Interviewer: The target is the addiction module toxin RelE from Pasteurellaceae.

Target sequence: MYQVYSANKYIQEFIDKKVSDSDYQRLMDVLEFMPNTRPFWGVTRFKYIFLNGIFLLYEIDETNKLVVILGVKFNNERKTFNFTRTPTQIKTIQKWINS

Starting nanobody: QVQLQESGGGLVQAGGSLRLSCAASERARTLYAAGWFRQGPGKEREFAAAINNVGGSTYYADSVKGRFTISRDNDKNTVYLQMNSLKPDDTAVYYCAAGFSLDRDRLLNPGSYDYWGQGTQVTVSS

Co-folded model of the target and the binder:
């Protein structure tokens, strides 16, 4: 079972306010139990889920059994997230684990 | 939005014990810092304890070290504050908080927490 973290408060606020309870449960079921089953986002190391108009981008740290949610939006939103720098956020969380 | 609800407050004699609970909604599972703050009569809100959900490190105010223990039950999505050897000076409203702080010094600062409960009154009689 993977531990799932939001990279920042803005991701968490979107999830809290815009994602229904049923969609949240379905997203968390995948992220906690089967995050490796999802496709990569293009040629990146990031994986994604589409669910009911929600696009969720994440990365897996297999060594520590972590999933970090890097971005979330409605599919039809063209607003560019300034995605949190993935290596920095993962390293920060890993530092907490190792401290 | 993430919701936090404290319980377990009440009246207790000096030297007694209480256990506070902070029940968090399912959406709080992806947060990685939780803390307890308290506000006594006529005082500013002050740090009591914090826990890092990632790795489980704990931090305490000097005034409560050795007497208070913060812990987390991930299955119940609940944070606890076990308070032993209570003193009249521990009388306060106790607030549960949660957020995204990664820095030890920021965990002591109430401004670093994004979500707050409503508080639970603890009264310690002499």
């Amino acid at each position: 079972m993977y531990q799932v973290y939001s990279a920042n408060k803005y991701i968490q606020e979107f999830i809290d306010k815009k994602v229904s309870d049923s969609d949240y449960q379905r997203l968390m079921d995948v992220l906690e139990f089967m995050p490796n089953t999802r496709p990569f986002w293009g040629v990146t190391r990031f994986k994604y889920i589409f669910l009911n108009g929600i696009f969720l981008l994440y990365e897996i740290d297999e060594t520590n059994k972590l999933v970090v949610i890097l971005g979330v939006k409605f599919n039809n939103e063209r607003k560019t997230f300034n995605f949190t720098r993935t290596p920095t956020q993962i390293k920060t969380i890993q530092k907490w684990i190792n401290s | 939005q993430v919701q936090l609800q404290e319980s377990g407050g009440g009246l207790v004699q000096a030297g007694g014990s209480l256990r506070l609970s902070c029940a968090a909604s399912e959406r709080a599972r992806t947060l990685y810092a939780a803390g307890w703050f308290r506000q006594g009569p006529g005082k500013e809100r002050e740090f009591a304890a914090a826990i890092n959900n990632v790795g489980g490190s704990t931090y305490y105010a000097d005034s409560v070290k050795g007497r208070f223990t913060i812990s987390r039950d991930n299955d119940k999505n609940t944070v606890y504050l076990q308070m032993n050897s209570l003193k009249p000076d521990d009388t306060a409203v106790y607030y549960c908080a949660a957020g995204f702080s990664l820095d030890r010094d920021r965990l002591l600062n109430p401004g670093s927490y994004d979500y707050w409960g409503q508080g639970t009154q603890v009264t310690v009689s002499s």

Designer: Every structure and binding outcome here is predicted, and none is measured.

Interviewer: Numbering each chain sequentially, what does Ser101→Pro do in the nanobody's CDR3?

Designer: Predicted binding is improved. The starting design has no reliable placement, whereas this candidate docks with Pro101 grazing target Trp96. So faint a contact explains little, and proline may instead help by stiffening the loop. This becomes the parent.

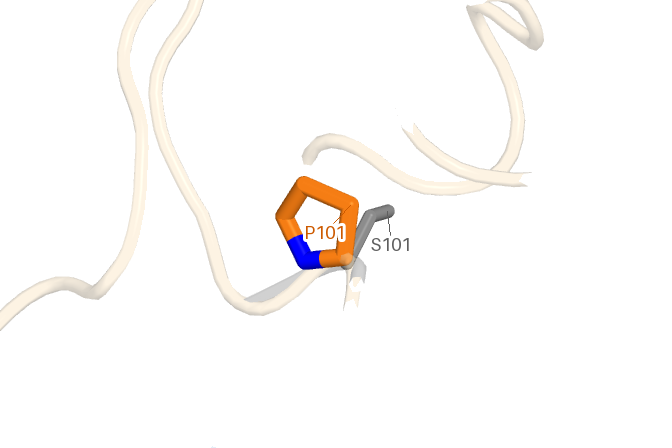
Ser101→Pro, with no target residue near enough to draw; close-ups show old side chains in gray, new ones in orange and target residues in blue. The close-ups each come from a single predicted structure, whose polar contacts are dashed; some don't hold up in repeat predictions, and the text doesn't count them.

Interviewer: What about Asn52→Pro + Asn53→Pro in CDR2?

Designer: The modelled interface deteriorates. In the parent, Asn52 rests against target Trp96, and the Asn53 backbone hydrogen-bonds to target Tyr5. The candidate has no dependable pose. Prolines restrict the backbone and lack an amide hydrogen, which may not suit this loop, but neither swap can be blamed alone.

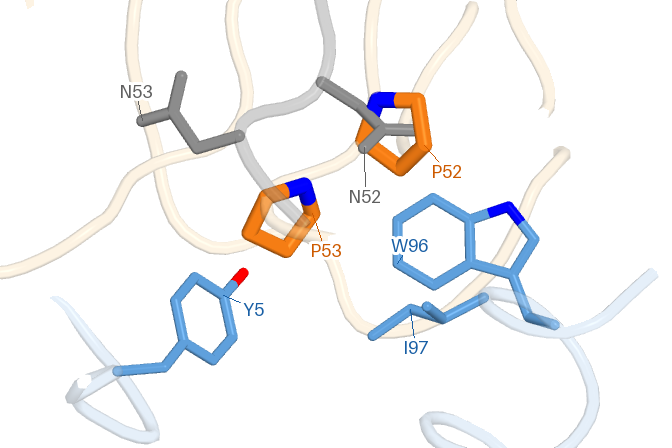
Asn52→Pro + Asn53→Pro, with target Tyr5, Trp96 and Ile97.

Interviewer: And Asp103→Tyr in CDR3?

Designer: Predicted binding is weaker. Asp103 only brushes target Trp96, and tyrosine only brushes target Thr92, so the ring gains little. Meanwhile, binder Val54 loses its packing against Trp96, which may account for the decline.

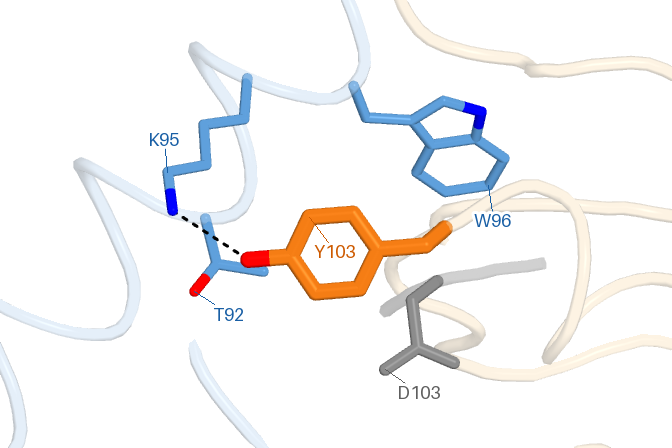
Asp103→Tyr, with target Thr92, Lys95 and Trp96.

Interviewer: How does Leu31→Gly + Val54→Ile fare?

Designer: It is expected to reduce affinity sharply. Leu31 in CDR1 lies against target Gln12, while Val54 in CDR2 nestles among target Tyr5, Ile93, Trp96 and Ile97. The candidate cannot be placed with confidence. Glycine removes a side chain and isoleucine may crowd a hydrophobic patch, so either could be responsible.

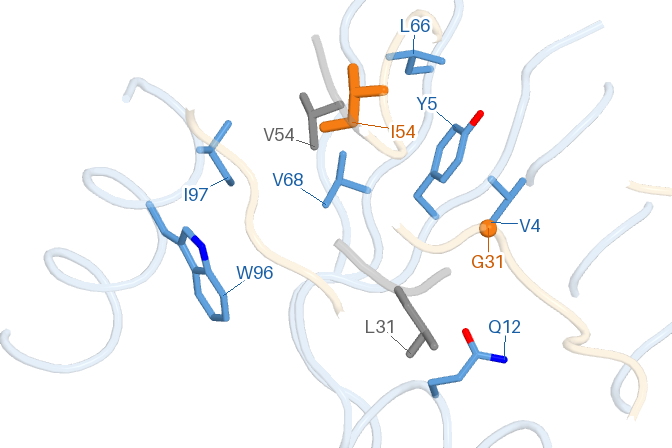
Leu31→Gly + Val54→Ile, with target Tyr5, Gln12, Trp96 and Ile97.

Interviewer: What happens with Arg27→Ile in CDR1?

Designer: Predicted binding is much weaker. Arg27 hydrogen-bonds to the backbone of target Ile15, Asp16, Val19 and Ser20, where a helix gives way to a loop. It also forms a salt bridge with target Asp21 and leans on Tyr24, while its own backbone bonds to Gln12. Isoleucine has neither the charge nor the side-chain donors, and no clear pose remains.

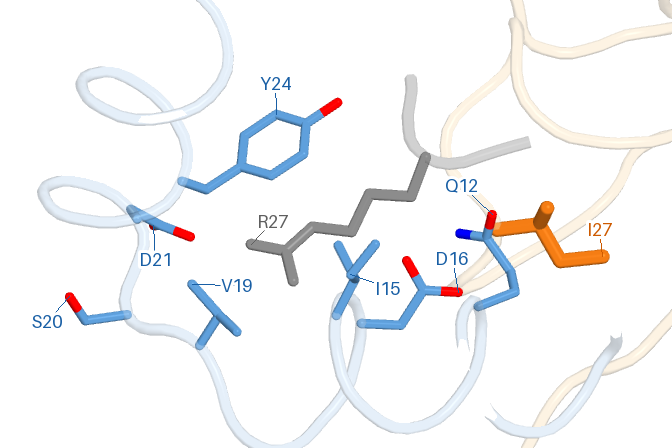
Arg27→Ile, with target Ile15, Asp16, Val19, Ser20, Asp21 and Tyr24.

Interviewer: And Thr30→Tyr, in the same loop?

Designer: Predicted binding is reduced. Thr30 fits against target Val4, Tyr5 and Met28, hydrogen-bonds to Gln12, and pairs backbone to backbone with Ser6 on a target strand. With tyrosine the docking becomes uncertain, perhaps because a large ring cannot sit so close to that strand.

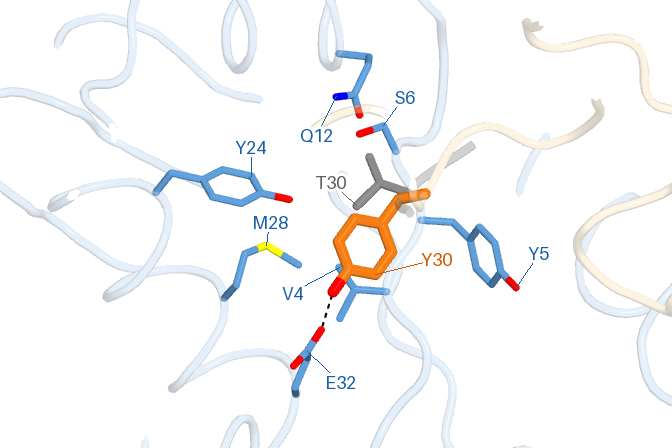
Thr30→Tyr, with target Val4, Tyr5, Ser6, Gln12 and Met28.

Interviewer: What does Tyr115→Met do in CDR3?

Designer: The modelled interface deteriorates badly. Tyr115 presses against Gln12 on a target helix, and the methionine candidate finds no settled position. A flexible chain is probably a poor substitute for that flat, rigid ring.

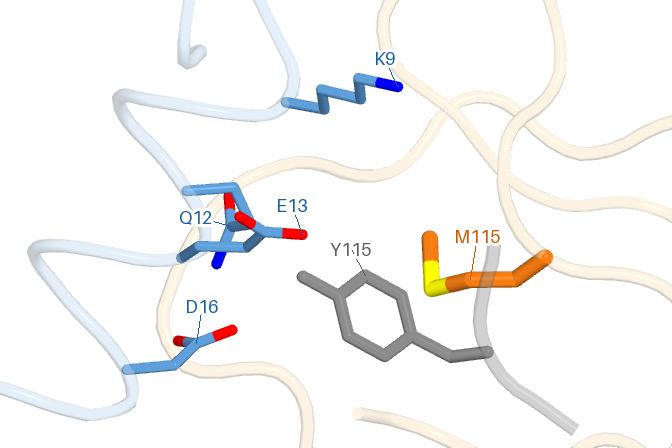
Tyr115→Met, with target Lys9, Gln12, Glu13 and Asp16.

Interviewer: How about Arg27→Val?

Designer: This is expected to reduce affinity greatly, and again there is no trustworthy pose. Valine is short and nonpolar, so it cannot replace arginine's bonds to the target backbone or its salt bridge with target Asp21.

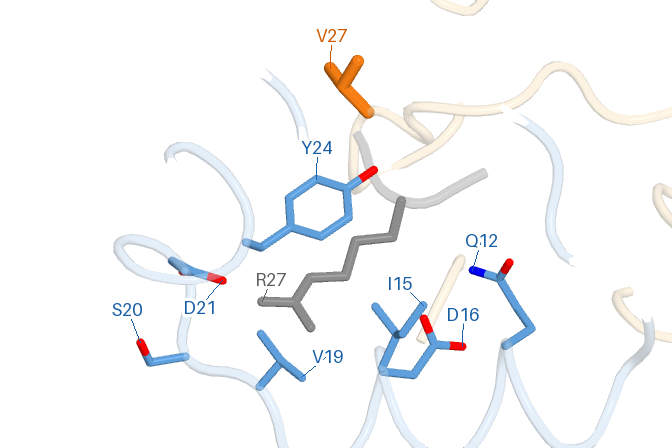
Arg27→Val laid onto the parent's pose, with target Asp16, Ser20, Asp21 and Tyr24.

Interviewer: And Phe100→Glu in CDR3?

Designer: Predicted binding is far weaker. Phe100 covers target Ser6, Asn8, Lys9 and Gln12, where the strand leads into a helix. Glutamate could in principle pair with that lysine, yet no convincing pose emerges. The site seems to favor a broad nonpolar face over a charge.

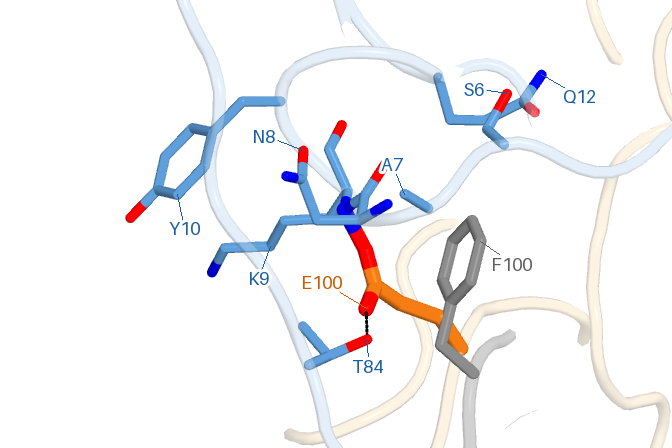
Phe100→Glu, with target Ser6, Asn8, Lys9 and Gln12.

Interviewer: What comes of Tyr32→Ile in CDR1?

Designer: Predicted binding is greatly improved. Tyr32 touches target Tyr5 and Ile93 and hydrogen-bonds to the backbone of Ser6 and Ala7. Isoleucine keeps only the Tyr5 packing, so the contacts do not explain the gain. Possibly a smaller hydrophobic side chain lets the surfaces settle together more easily. This is the new parent.

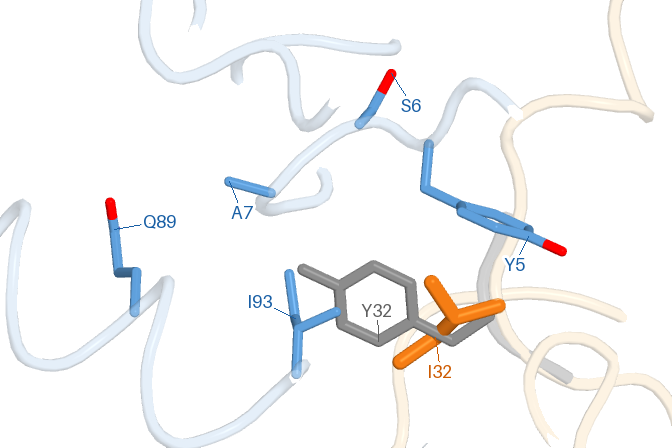
Tyr32→Ile, with target Tyr5, Ser6, Ala7 and Ile93.

Interviewer: On that parent, what about Arg27→Trp?

Designer: The modelled interface deteriorates severely, leaving no reliable pose. Tryptophan is large, but it is uncharged and has only one side-chain donor. Together with isoleucine and valine, it suggests that bulk cannot replace arginine's bonds to the target backbone and Asp21.

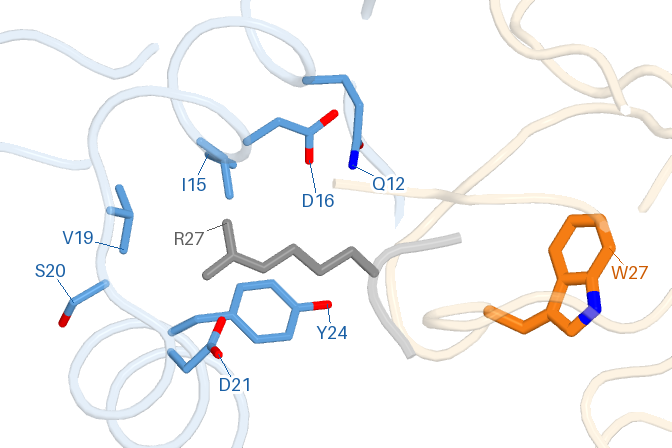
Arg27→Trp laid onto the parent's pose, with target Asp16, Ser20, Asp21 and Tyr24.

Interviewer: And Leu31→Ala?

Designer: Predicted binding is sharply reduced. Leucine's packing against target Gln12 gives way to a glancing contact with target Tyr5, and binder Ile32 loses its own hold on Tyr5. Leucine may both cover Gln12 and position its neighbor, which would also fit the earlier candidate containing glycine.

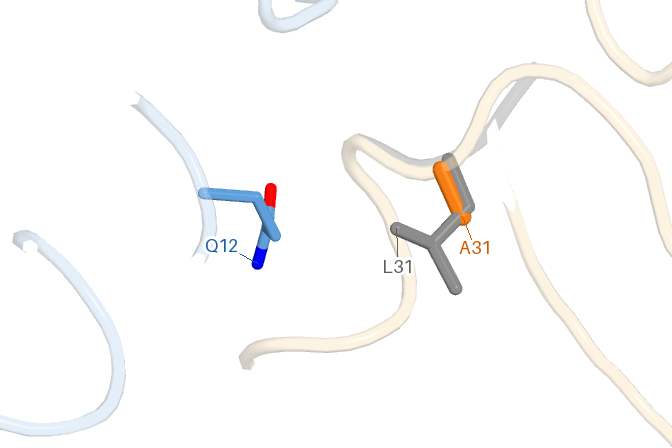
Leu31→Ala, with target Gln12.

Interviewer: How does Phe100→Tyr compare?

Designer: Predicted binding is weaker. The ring still meets target Ser6, Asn8, Lys9 and Gln12, and it even adds a hydrogen bond to the Ser6 backbone, so lost contacts are not the explanation. Burying a hydroxyl may cost more than the bond returns, consistent with glutamate's poor showing here.

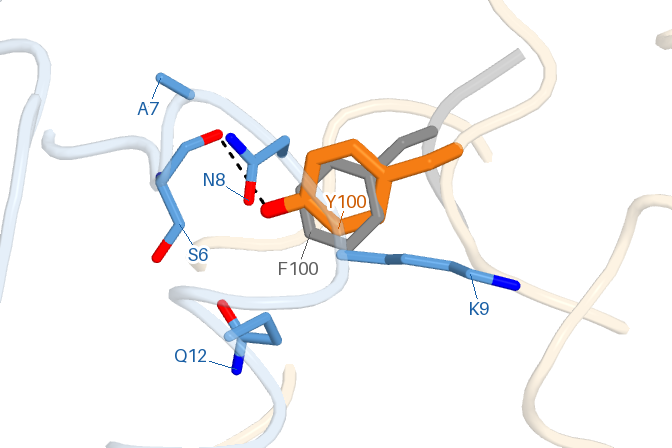
Phe100→Tyr, with target Ser6, Asn8, Lys9 and Gln12.

Interviewer: What about Asp114→Arg in CDR3?

Designer: That swap is expected to reduce affinity substantially. Asp114 lies against target Lys9 and forms a salt bridge with it. Arginine reverses the charge, probably turning attraction into repulsion, and the candidate has no well-defined pose.

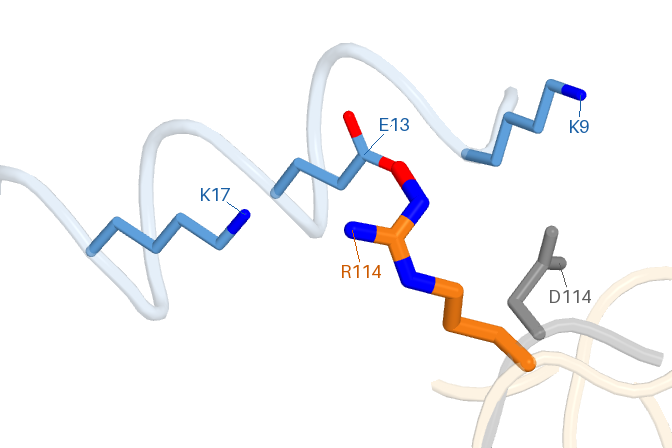
Asp114→Arg, with target Lys9, Glu13 and Lys17.

Interviewer: And Asn53→Leu + Ser57→Asn in CDR2?

Designer: The modelled interface improves. Leu53 keeps the backbone hydrogen bond to target Tyr5, which needs no particular side chain. Asn57 retains serine's bond to the backbone of Ser99, the target's terminal residue, and now packs against it too. Binder Ile32 also gains a backbone hydrogen bond to target Trp96. Neither swap can claim the credit alone, and both go into the new parent.

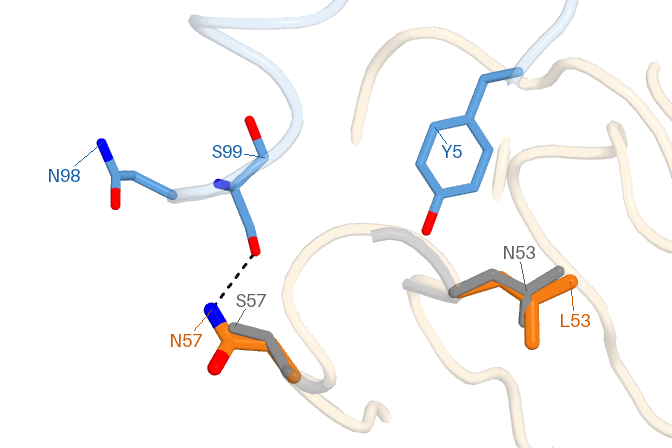
Asn53→Leu + Ser57→Asn, with target Tyr5, Asn98 and Ser99.

Interviewer: What happens with Asn57→Ser + Arg104→Lys?

Designer: Predicted binding is reduced. Serine keeps the hydrogen bond to target Ser99 but gives up the packing. At position 104 in CDR3, neither arginine nor lysine makes a lasting target contact. That points toward a benefit from Asn57, although an indirect effect of the lysine remains possible.

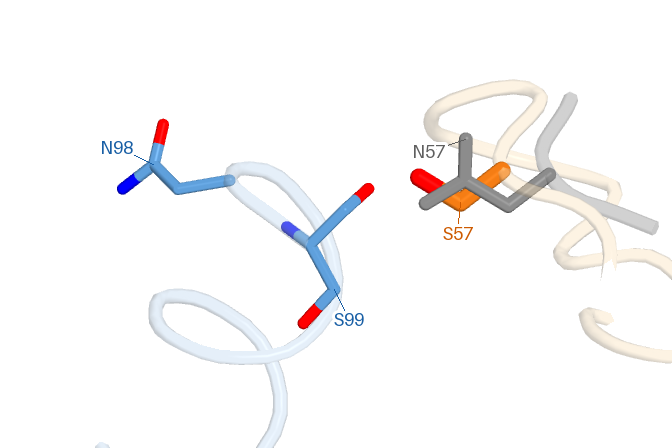
Asn57→Ser, with target Asn98 and Ser99.

Interviewer: And Thr30→Phe + Tyr59→His?

Designer: Predicted binding is weaker. Phe30 reaches additional target residues, including Ile15 and Ile69, but loses threonine's backbone pairing with Ser6. His59 in CDR2 preserves tyrosine's bond to the target Ser99 backbone. Elsewhere, binder Val2 and Arg29 gain contacts with target Gln12, and Arg27 with Asp16, while binder Glu26, Leu31 and Asn57 lose theirs with Tyr24, Gln12 and Ser99, respectively. A ring at position 30 may displace CDR1, as the tyrosine result also suggests, but the histidine could contribute.

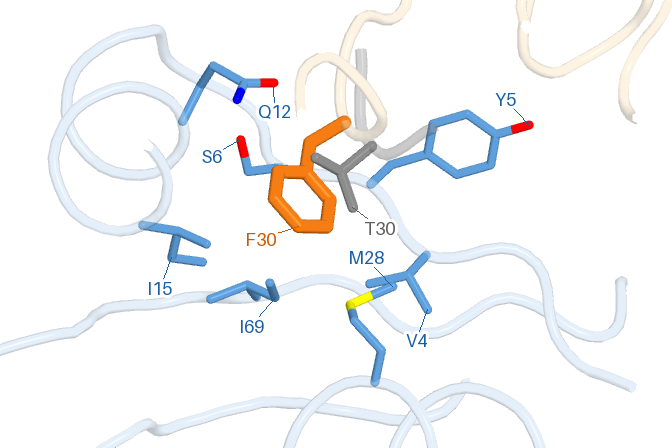
Thr30→Phe, with target Val4, Tyr5, Ser6, Gln12, Ile15, Met28 and Ile69.

Interviewer: Which design comes out best overall?

Designer: The one carrying Tyr32→Ile + Asn53→Leu + Ser57→Asn + Ser101→Pro. Its predicted binding is far stronger than the starting design's, and its interface is modelled with confidence.

Final nanobody: QVQLQESGGGLVQAGGSLRLSCAASERARTLIAAGWFRQGPGKEREFAAAINLVGGNTYYADSVKGRFTISRDNDKNTVYLQMNSLKPDDTAVYYCAAGFPLDRDRLLNPGSYDYWGQGTQVTVSS

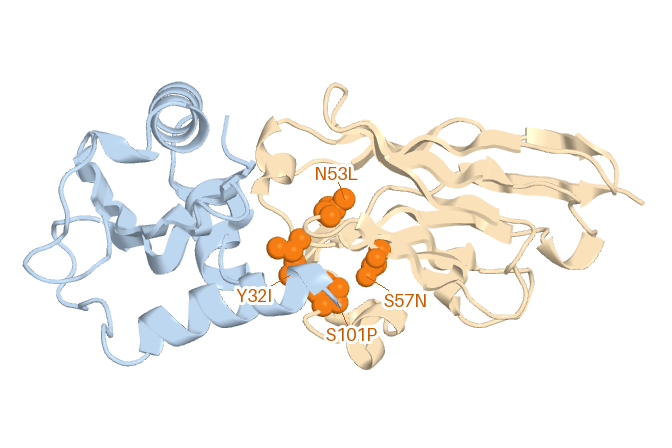
The whole final complex, with the target in pale blue, the binder in pale orange and side chains that differ from the start as orange spheres.

Interviewer: So what does this target want from a binder?

Designer: The predictions favor arginine at binder position 27, bonding to the target backbone and Asp21, and a small threonine at 30, pairing with the target strand at Ser6. Around target Lys9 and Gln12, they favor packing from binder Leu31, Phe100 and Tyr115, with acidic Asp114 beside the lysine.

The target's hydrophobic patch around Tyr5, Ile93, Trp96 and Ile97 appears to suit compact aliphatic side chains such as binder Ile32 and Val54. Binder Asn52 bonds to target Trp96, Asn57 and Tyr59 hold the backbone of target Ser99, and proline is preferred to serine at binder position 101.

The predictions argue against hydrophobic replacements for Arg27, rings at 30, shrinking Leu31, added polarity at 100, a positive charge at 114 and paired prolines at 52 and 53. An extra hydrogen bond or a wider spread of contacts does not by itself make predicted binding stronger.